# Side-chain changes in a minibinder for leucine rich repeat containing 52

The target is leucine rich repeat containing 52, from Eutheria.

Target sequence: MSLTSAPGPGWLLFSFGMGLVSGSKCPHTCLCQTPEVICTGKQLAAYPPDIPLNTRRLYLDNNRITYLPAMNLGLLSDLVYLDCQNNLIREVMDYTFVGVFKLIYLDLSSNNLTLISPYSFSVLSNLVQLNISNNPHLSSLHKYTFANTSSLRYLDLRNTGLQILDHAAFHHLITLKTLYLSGNPWNCNCSLLDFSIYLIVSHLDQPGEGLTGS

Starting binder sequence: SEETLRRILQYARDLFKAEVERQKEKNGGSISDDEIEEIGKEVASEVGVLLEEEPEPYTLTFNPEEKDFSITL

Backbone model:
């Protein structure tokens, strides 16, 4: 930048002020519009550094992210909305969401999940909507997976590798309104029959074919 | 910044609480003071990495008597 011949410091102060503003945290590949950070479709191979700590909505969808770094994510204690759909995430471990207890919406759909550890969502008592659909290699869910998600209203398990469901994982979810189950290789046995009876008695919405849509 | 340090400290507390509960579950509902101290020290070591990005040479320490953390220069 060059100084003008004008004697006032306005241009210089503007450049200096712009430097100070540009030194504020925002990933250079993302759009930061407080309280949102939008990194949609940026071909990111990893969780981006320098996400503002006051972020409430984070869009990481349509990238190539392989894991969520719990320590960096956990500093975003104001986070309410996290969209990680269409990435390459392989596992969700017990400590992944430590620190982000205000989360209401979590989308992990269309990833490469093979494992969700039993206490992965244990801190997410405010979670209302959880989407894990289109994870075809996710073959099981532990009965404790939803033990503490007491505010959950919408759960999407479509197009996963689930073959059986333990109804013990769901019967305490009194706020649950909609459960999407279609597109899975359900194994018809006594456990699945018990769960089918539970769904009928609970009057829970099952859009699509539900368990019979194997 | 001071806000960053505050969040790092709180994250250490949250992780410590989570690890203590996980260890209790493994033990059938109980945990010893030695296990608590070991978890606290491991959390301080792991989370302390975040302080390396700060310009000042901060240290994150687990205080066994208080079962809590502190950040000091």
């Amino acid at each position: 930048m060059s100084l003008t011949s004008a004697p006032g410091p306005g241009w210089l102060l503007f450049s200096f002020g712009m430097g100070l503003v540009s030194g504020s945290k925002c990933p250079h590949t993302c759009l930061c519009q407080t309280p949102e950070v939008i990194c949609t479709g940026k071909q990111l191979a990893a969780y981006p550094p320098d996400i503002p700590l006051n972020t409430r909505r984070l869009y990481l969808d349509n990238n190539r992210i392989t894991y969520l770094p719990a320590m960096n994510l956990g500093l975003l204690s104001d986070l309410v909305y996290l969209d990680c759909q269409n990435n390459l995430i392989r596992e969700v471990m017990d400590y992944t969401f430590v620190g982000v207890f205000k989360l209401i919406y979590l989308d992990l759909s269309s990833n490469n999940l093979t494992l969700i550890s039993p206490y992965s969502f244990s801190v997410l008592s405010n979670l209302v909507q959880l989407n894990i659909s289109n994870n075809p290699h996710l073959s099981s869910l532990h009965k404790y997976t939803f033990a503490n998600t007491s505010s959950l209203r919408y759960l999407d398990l479509r197009n996963t590798g689930l073959q059986i469901l333990d109804h013990a994982a769901f019967h305490h979810l009194i706020t649950l309104k909609t459960l999407y189950l279609s597109g899975n290789p359900w194994n018809c046995n006594c456990s699945l029959l018990d769960f089918s009876i539970y769904l009928i008695v609970s009057h829970l919405d099952q859009p699509g074919e539900g368990l019979t849509g194997s | 910044s001071e806000e960053t340090l505050r969040r790092i400290l709180q994250y250490a507390r949250d992780l410590f609480k989570a690890e203590v509960e996980r260890q209790k579950e493994k033990n059938g509902g109980s945990i010893s003071d030695d296990e608590i101290e070991e978890i606290g020290k491991e959390v301080a070591s792991e989370v302390g990495v975040l302080l390396e990005e700060e310009p000042e040479p901060y240290t994150l320490t687990f205080n066994p008597e208080e079962k809590d953390f502190s950040i000091t220069l």

All structures and binding effects described here are computed, not measured, and may be mistaken.

(1) If the binder is changed by Y11L, it is predicted to bind less strongly than the starting design. Y11, in binder helix 1, lies against target M71, G74, L75 and V98. Leucine keeps M71 and G74 but loses L75 and V98, probably because it is too small to span this nonpolar patch. The starting design remains the current lead.

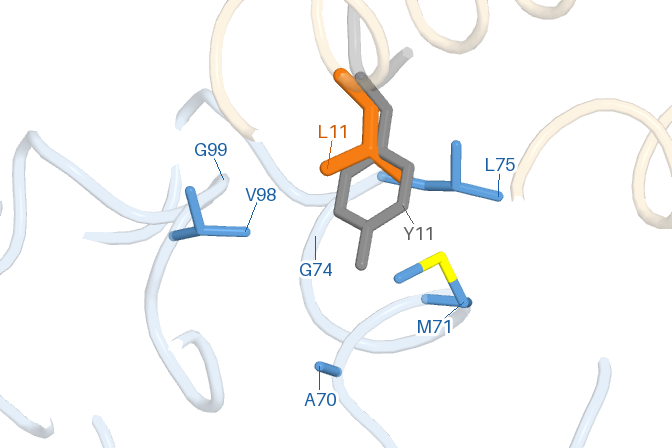
Y11L near target M71, G74, L75 and V98, with the old side chain gray, the new one orange and target residues blue. In every panel, a dashed line is a polar contact in that particular model; the discussion ignores those that don't recur across predictions.

(2) The mutant R22P/E46F is likely a much looser binder than the current lead and has no reliable modelled position on the target. In the lead, R22 forms a salt bridge with target D94, and E46, in helix 2, grazes target M71. Proline removes the charge and could distort helix 1, but its effect cannot be separated from that of the bulky phenylalanine. Neither change is kept.

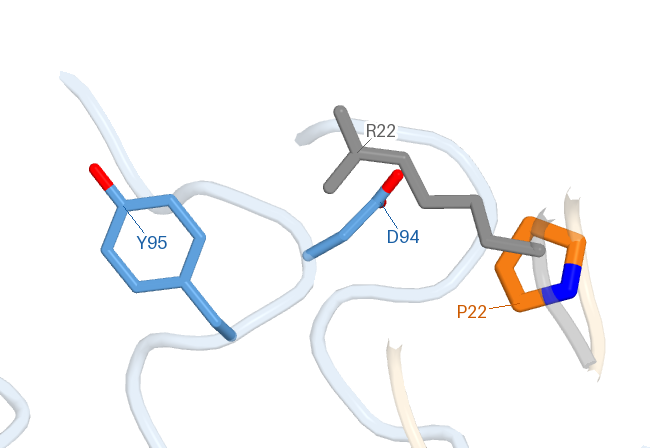
R22P, overlaid on the earlier pose, near target D94 and Y95.

(3) Once R7V and L15E are introduced, the binder is expected to bind far more loosely, with no dependable placement. The lead's R7, in helix 1, hydrogen-bonds to target S77 and the backbone of L53 and L75, rests against L53, and forms a salt bridge with D78. Valine's side chain can make none of these polar bonds. L15E also puts a charge where binder leucine meets the ring of target Y95, so either change may be responsible. Both are dropped.

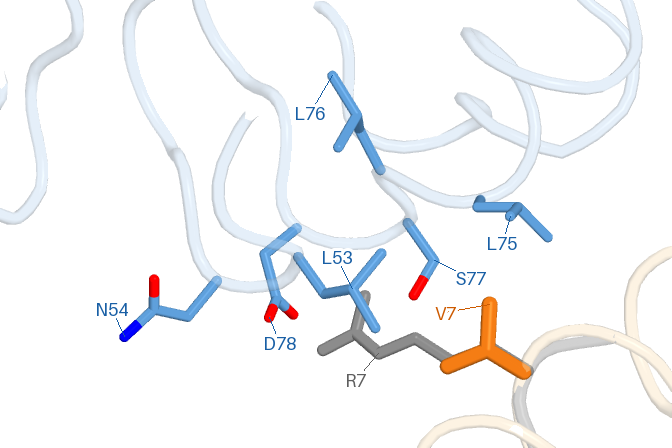
R7V, overlaid on the earlier pose, near target L53, L75, S77 and D78.

(4) R7H with L15E yields a binder predicted to grip much less firmly than the current lead, again without a credible pose. Histidine can hydrogen-bond, but it is shorter than arginine and mostly uncharged, so it is probably a poor partner for target D78. The accompanying L15E prevents a separate verdict, and the lead stands.

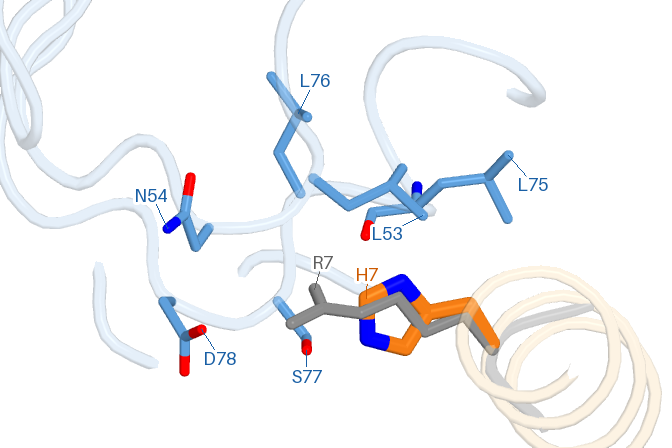
R7H, overlaid on the earlier pose, near target L53, L75, S77 and D78.

(5) The computed outcome of R7F is a greatly destabilized complex with no settled arrangement. This mutant isolates binder position 7. Phenylalanine offers nonpolar surface to target L53 but has neither charge nor side-chain hydrogen-bond donors, which suggests that arginine's polar network is what matters. R7 is retained.

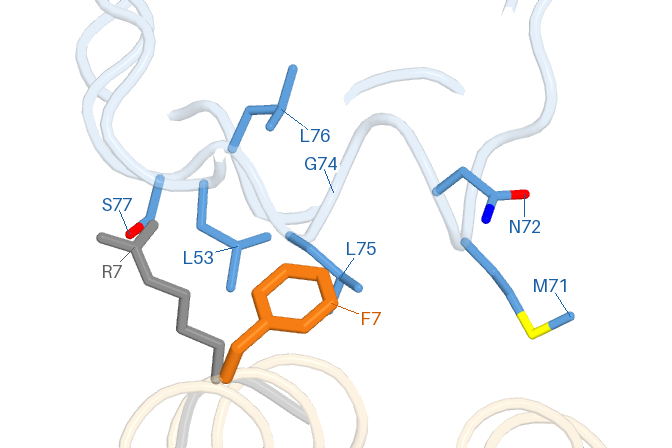
R7F, overlaid on the earlier pose, near target L53, L75 and S77.

(6) Following L15E and E25D, the complex is predicted to be far less stable, and the binder cannot be placed with confidence. Glutamate at position 15 may be costly to bury against target Y95. Aspartate shortens binder E25, which hydrogen-bonds to target Y119 in the lead. The contributions are unresolved, and neither change is carried forward.

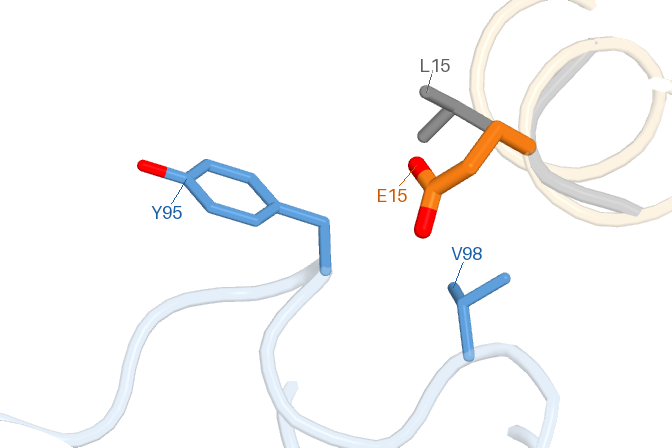
L15E, overlaid on the earlier pose, near target Y95 and V98.

(7) If the binder carries Y11E, it is expected to bind much less strongly, with no trustworthy pose. A carboxylate replaces the ring that covers target M71, G74, L75 and V98, none of which offers a compensating charge. Since leucine preserves a pose here, the patch appears to tolerate a smaller hydrophobe better than an acid. The change is discarded.

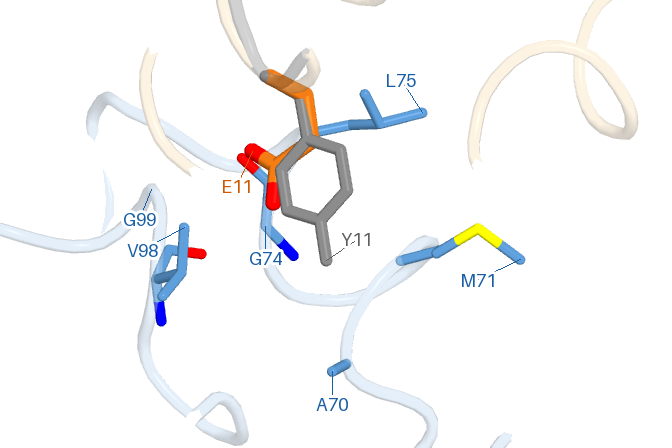
Y11E, overlaid on the earlier pose, near target M71, G74, L75 and V98.

(8) The mutant R7M/L15F is likely far looser than the current lead, and its placement is uncertain. Methionine has much of arginine's length but cannot pair with target D78. Phenylalanine keeps binder position 15 nonpolar while adding bulk beside target Y95. Given R7F, losing arginine could suffice, so little is learned about L15F. The lead is unchanged.

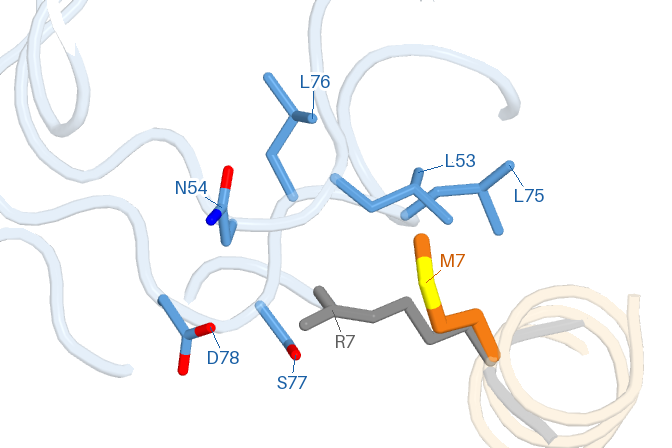
R7M, overlaid on the earlier pose, near target L53, L75, S77 and D78.

(9) Once I8G and Y11H are made, the modelled binder holds much more loosely and lacks a reliable pose. Binder I8 only brushes target L75, but glycine could weaken helix 1 itself. Histidine presents a smaller, more polar ring than tyrosine to the patch around target M71. Either could contribute, and both are set aside.

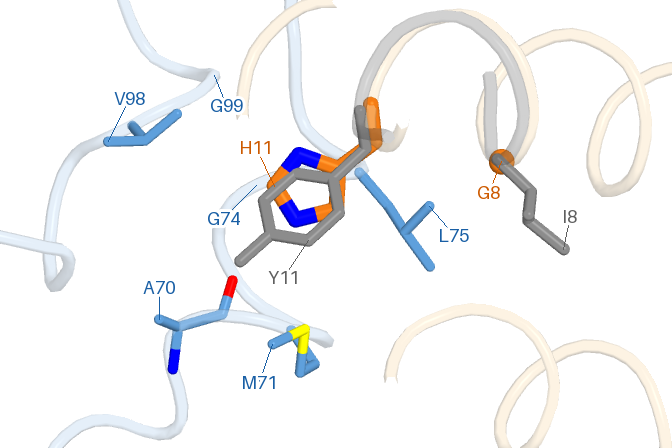
Y11H and I8G near target M71, G74, L75 and V98.

(10) A18K yields a binder expected to grip far less firmly than the current lead, with no convincing placement. A18, in binder helix 1, makes only marginal contact with target V98. Lysine plausibly brings a long, charged side chain into nonpolar surroundings. It is not kept.

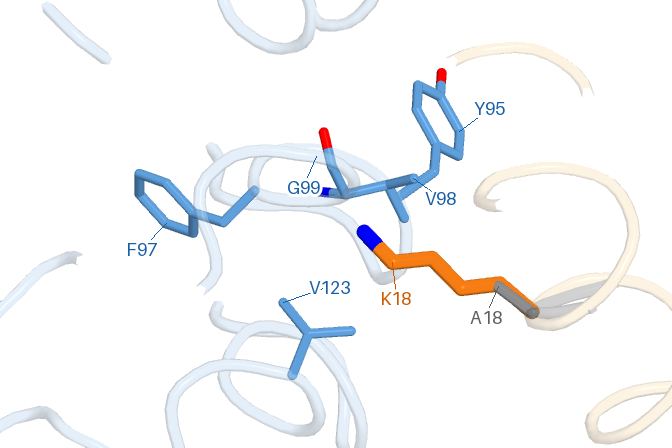
A18K, overlaid on the earlier pose, near target Y95, V98 and V123.

(11) The predicted outcome of Y11F with R22E is a strongly destabilized complex of uncertain geometry. Y11F removes only a hydroxyl from the binder ring lying on target M71 and V98. R22E turns the salt bridge with target D94 into a potential repulsion. The charge reversal is the more obvious suspect, but neither change is tested alone. The lead stays.

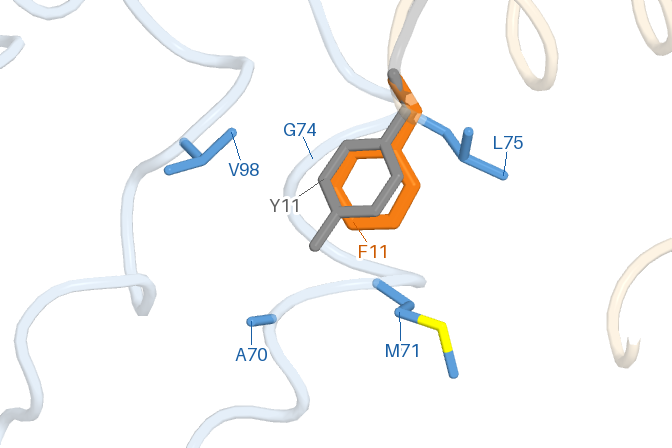
Y11F, overlaid on the earlier pose, near target M71, G74, L75 and V98.

(12) Following R7W and I8V, the computed complex is much less stable and has no well-defined pose. Tryptophan cannot reproduce arginine's salt bridge to target D78, and valine trims a binder side chain that only just reaches target L75. The result fits the other replacements of R7, although I8V may contribute. Both are rejected.

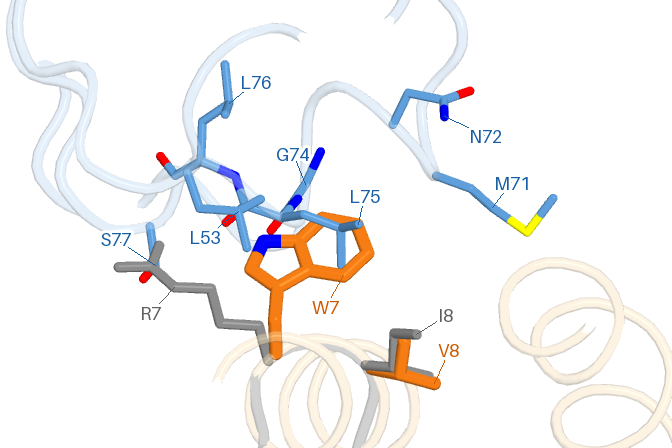
R7W and I8V, overlaid on the earlier pose, near target L53, L75 and S77.

(13) If the binder is changed by A18I, it is predicted to bind more strongly than the current lead. Where alanine scarcely reaches target V98, isoleucine packs against both V98 and Y95. Together with A18K, this suggests a space that rewards added bulk of a nonpolar kind. The mutant becomes the current lead.

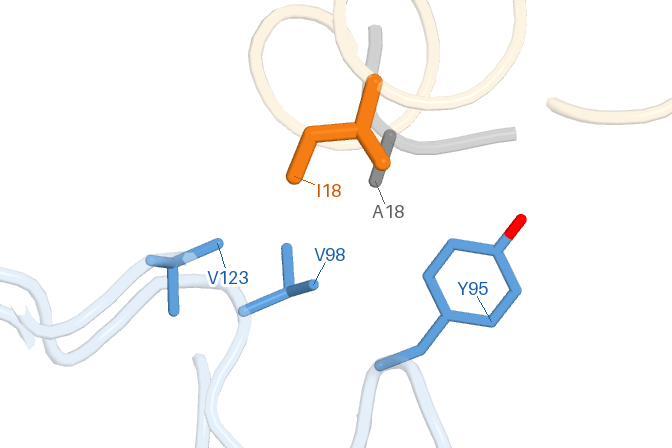
A18I near target Y95, V98 and V123.

(14) The mutant E19L/E25S is likely a tighter binder than the current lead. Binder E19 both hydrogen-bonds to and lies against target Y95. Leucine keeps only the packing, and may gain by placing no charge beside the ring. Binder E25 has no persistent target contact in this lead, nor does serine, so contacts do not explain any effect there. Credit cannot be divided, and both changes join the lead.

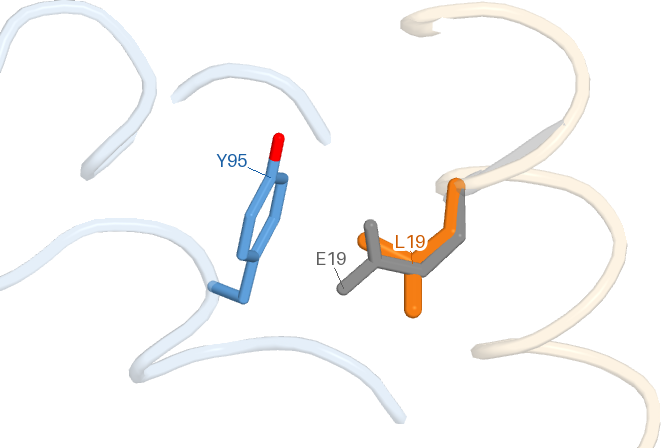
E19L near target Y95, with the earlier binder overlaid on the new pose.

(15) Once T4R and V49T are introduced, the binder is expected to bind more tightly than the current lead. T4, near the start of helix 1, skims target L53, whereas arginine packs against it, probably through its long aliphatic stem. In helix 2, threonine gains a faint contact with target M71 that V49 lacks. Either may help, and both are carried forward.

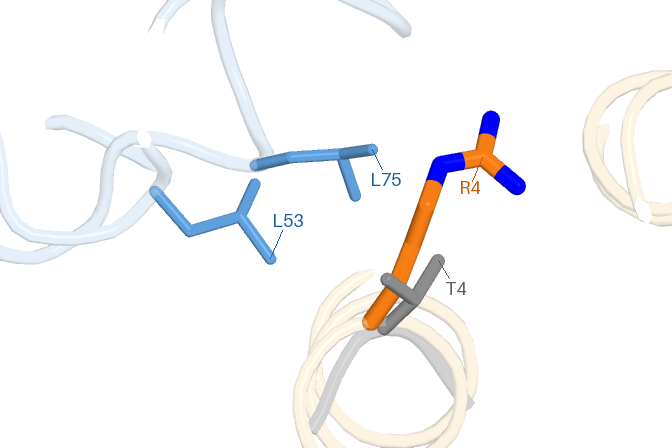
T4R near target L53 and L75.

(16) R4K with D14E yields a binder predicted to grip much less firmly than the current lead. Lysine still packs against target L53. Binder D14, in helix 1, rests on target F101, whereas the longer glutamate loses this contact and only grazes V98. Binder I18 gains a contact with target V123. The loss at F101 may matter, but these shifts do not readily explain so large a drop. Neither change is kept.

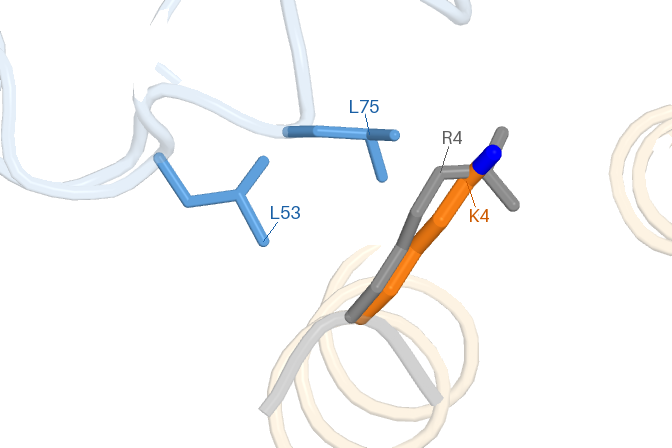
R4K near target L53 and L75.

The best design overall is mutant 15, which carries T4R, A18I, E19L, E25S and V49T. It is predicted to bind far better than the starting design, and its interface is modelled with confidence.

Final binder sequence: SEERLRRILQYARDLFKILVERQKSKNGGSISDDEIEEIGKEVASEVGTLLEEEPEPYTLTFNPEEKDFSITL

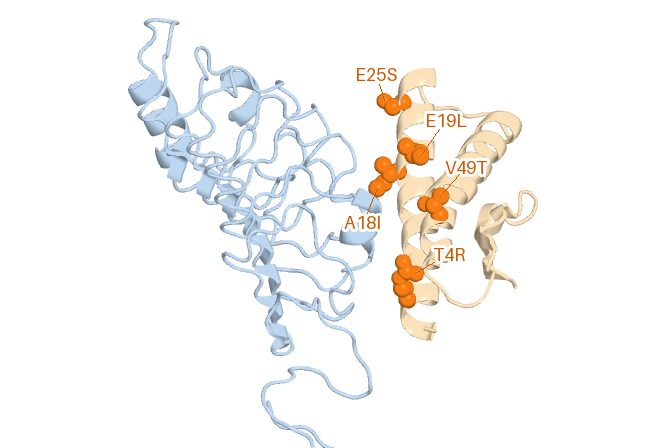
The final complex, with the target pale blue, the binder pale orange and side chains that differ from the start as orange spheres.

The predictions favor a binder whose helix 1 combines a polar anchor with a largely nonpolar face. The anchor is R7, which bonds to target S77, D78 and the backbone of L53 and L75. Beside it, binder R4 and I8 pack against target L53 and L75, respectively. Position 11 favors a large ring, with tyrosine covering target M71, G74 and V98, while L50 from helix 2 meets target M71 and L75.

Further along, the models favor aliphatic side chains at binder positions 15, 18 and 19 against target Y95 and V98, with the clearest evidence for I18. Binder D14 and I18 also contact target F101. Binder R22 ends up hydrogen-bonding to target Y95 and lying against Y95 and Y119, rather than pairing with D94.

The predictions argue most directly against replacing binder R7, putting a smaller or acidic side chain at position 11, and placing lysine at position 18. They also disfavor glutamate at 15, loss of R22, proline or glycine within helix 1, and the R4K/D14E combination, although that evidence comes only from paired changes.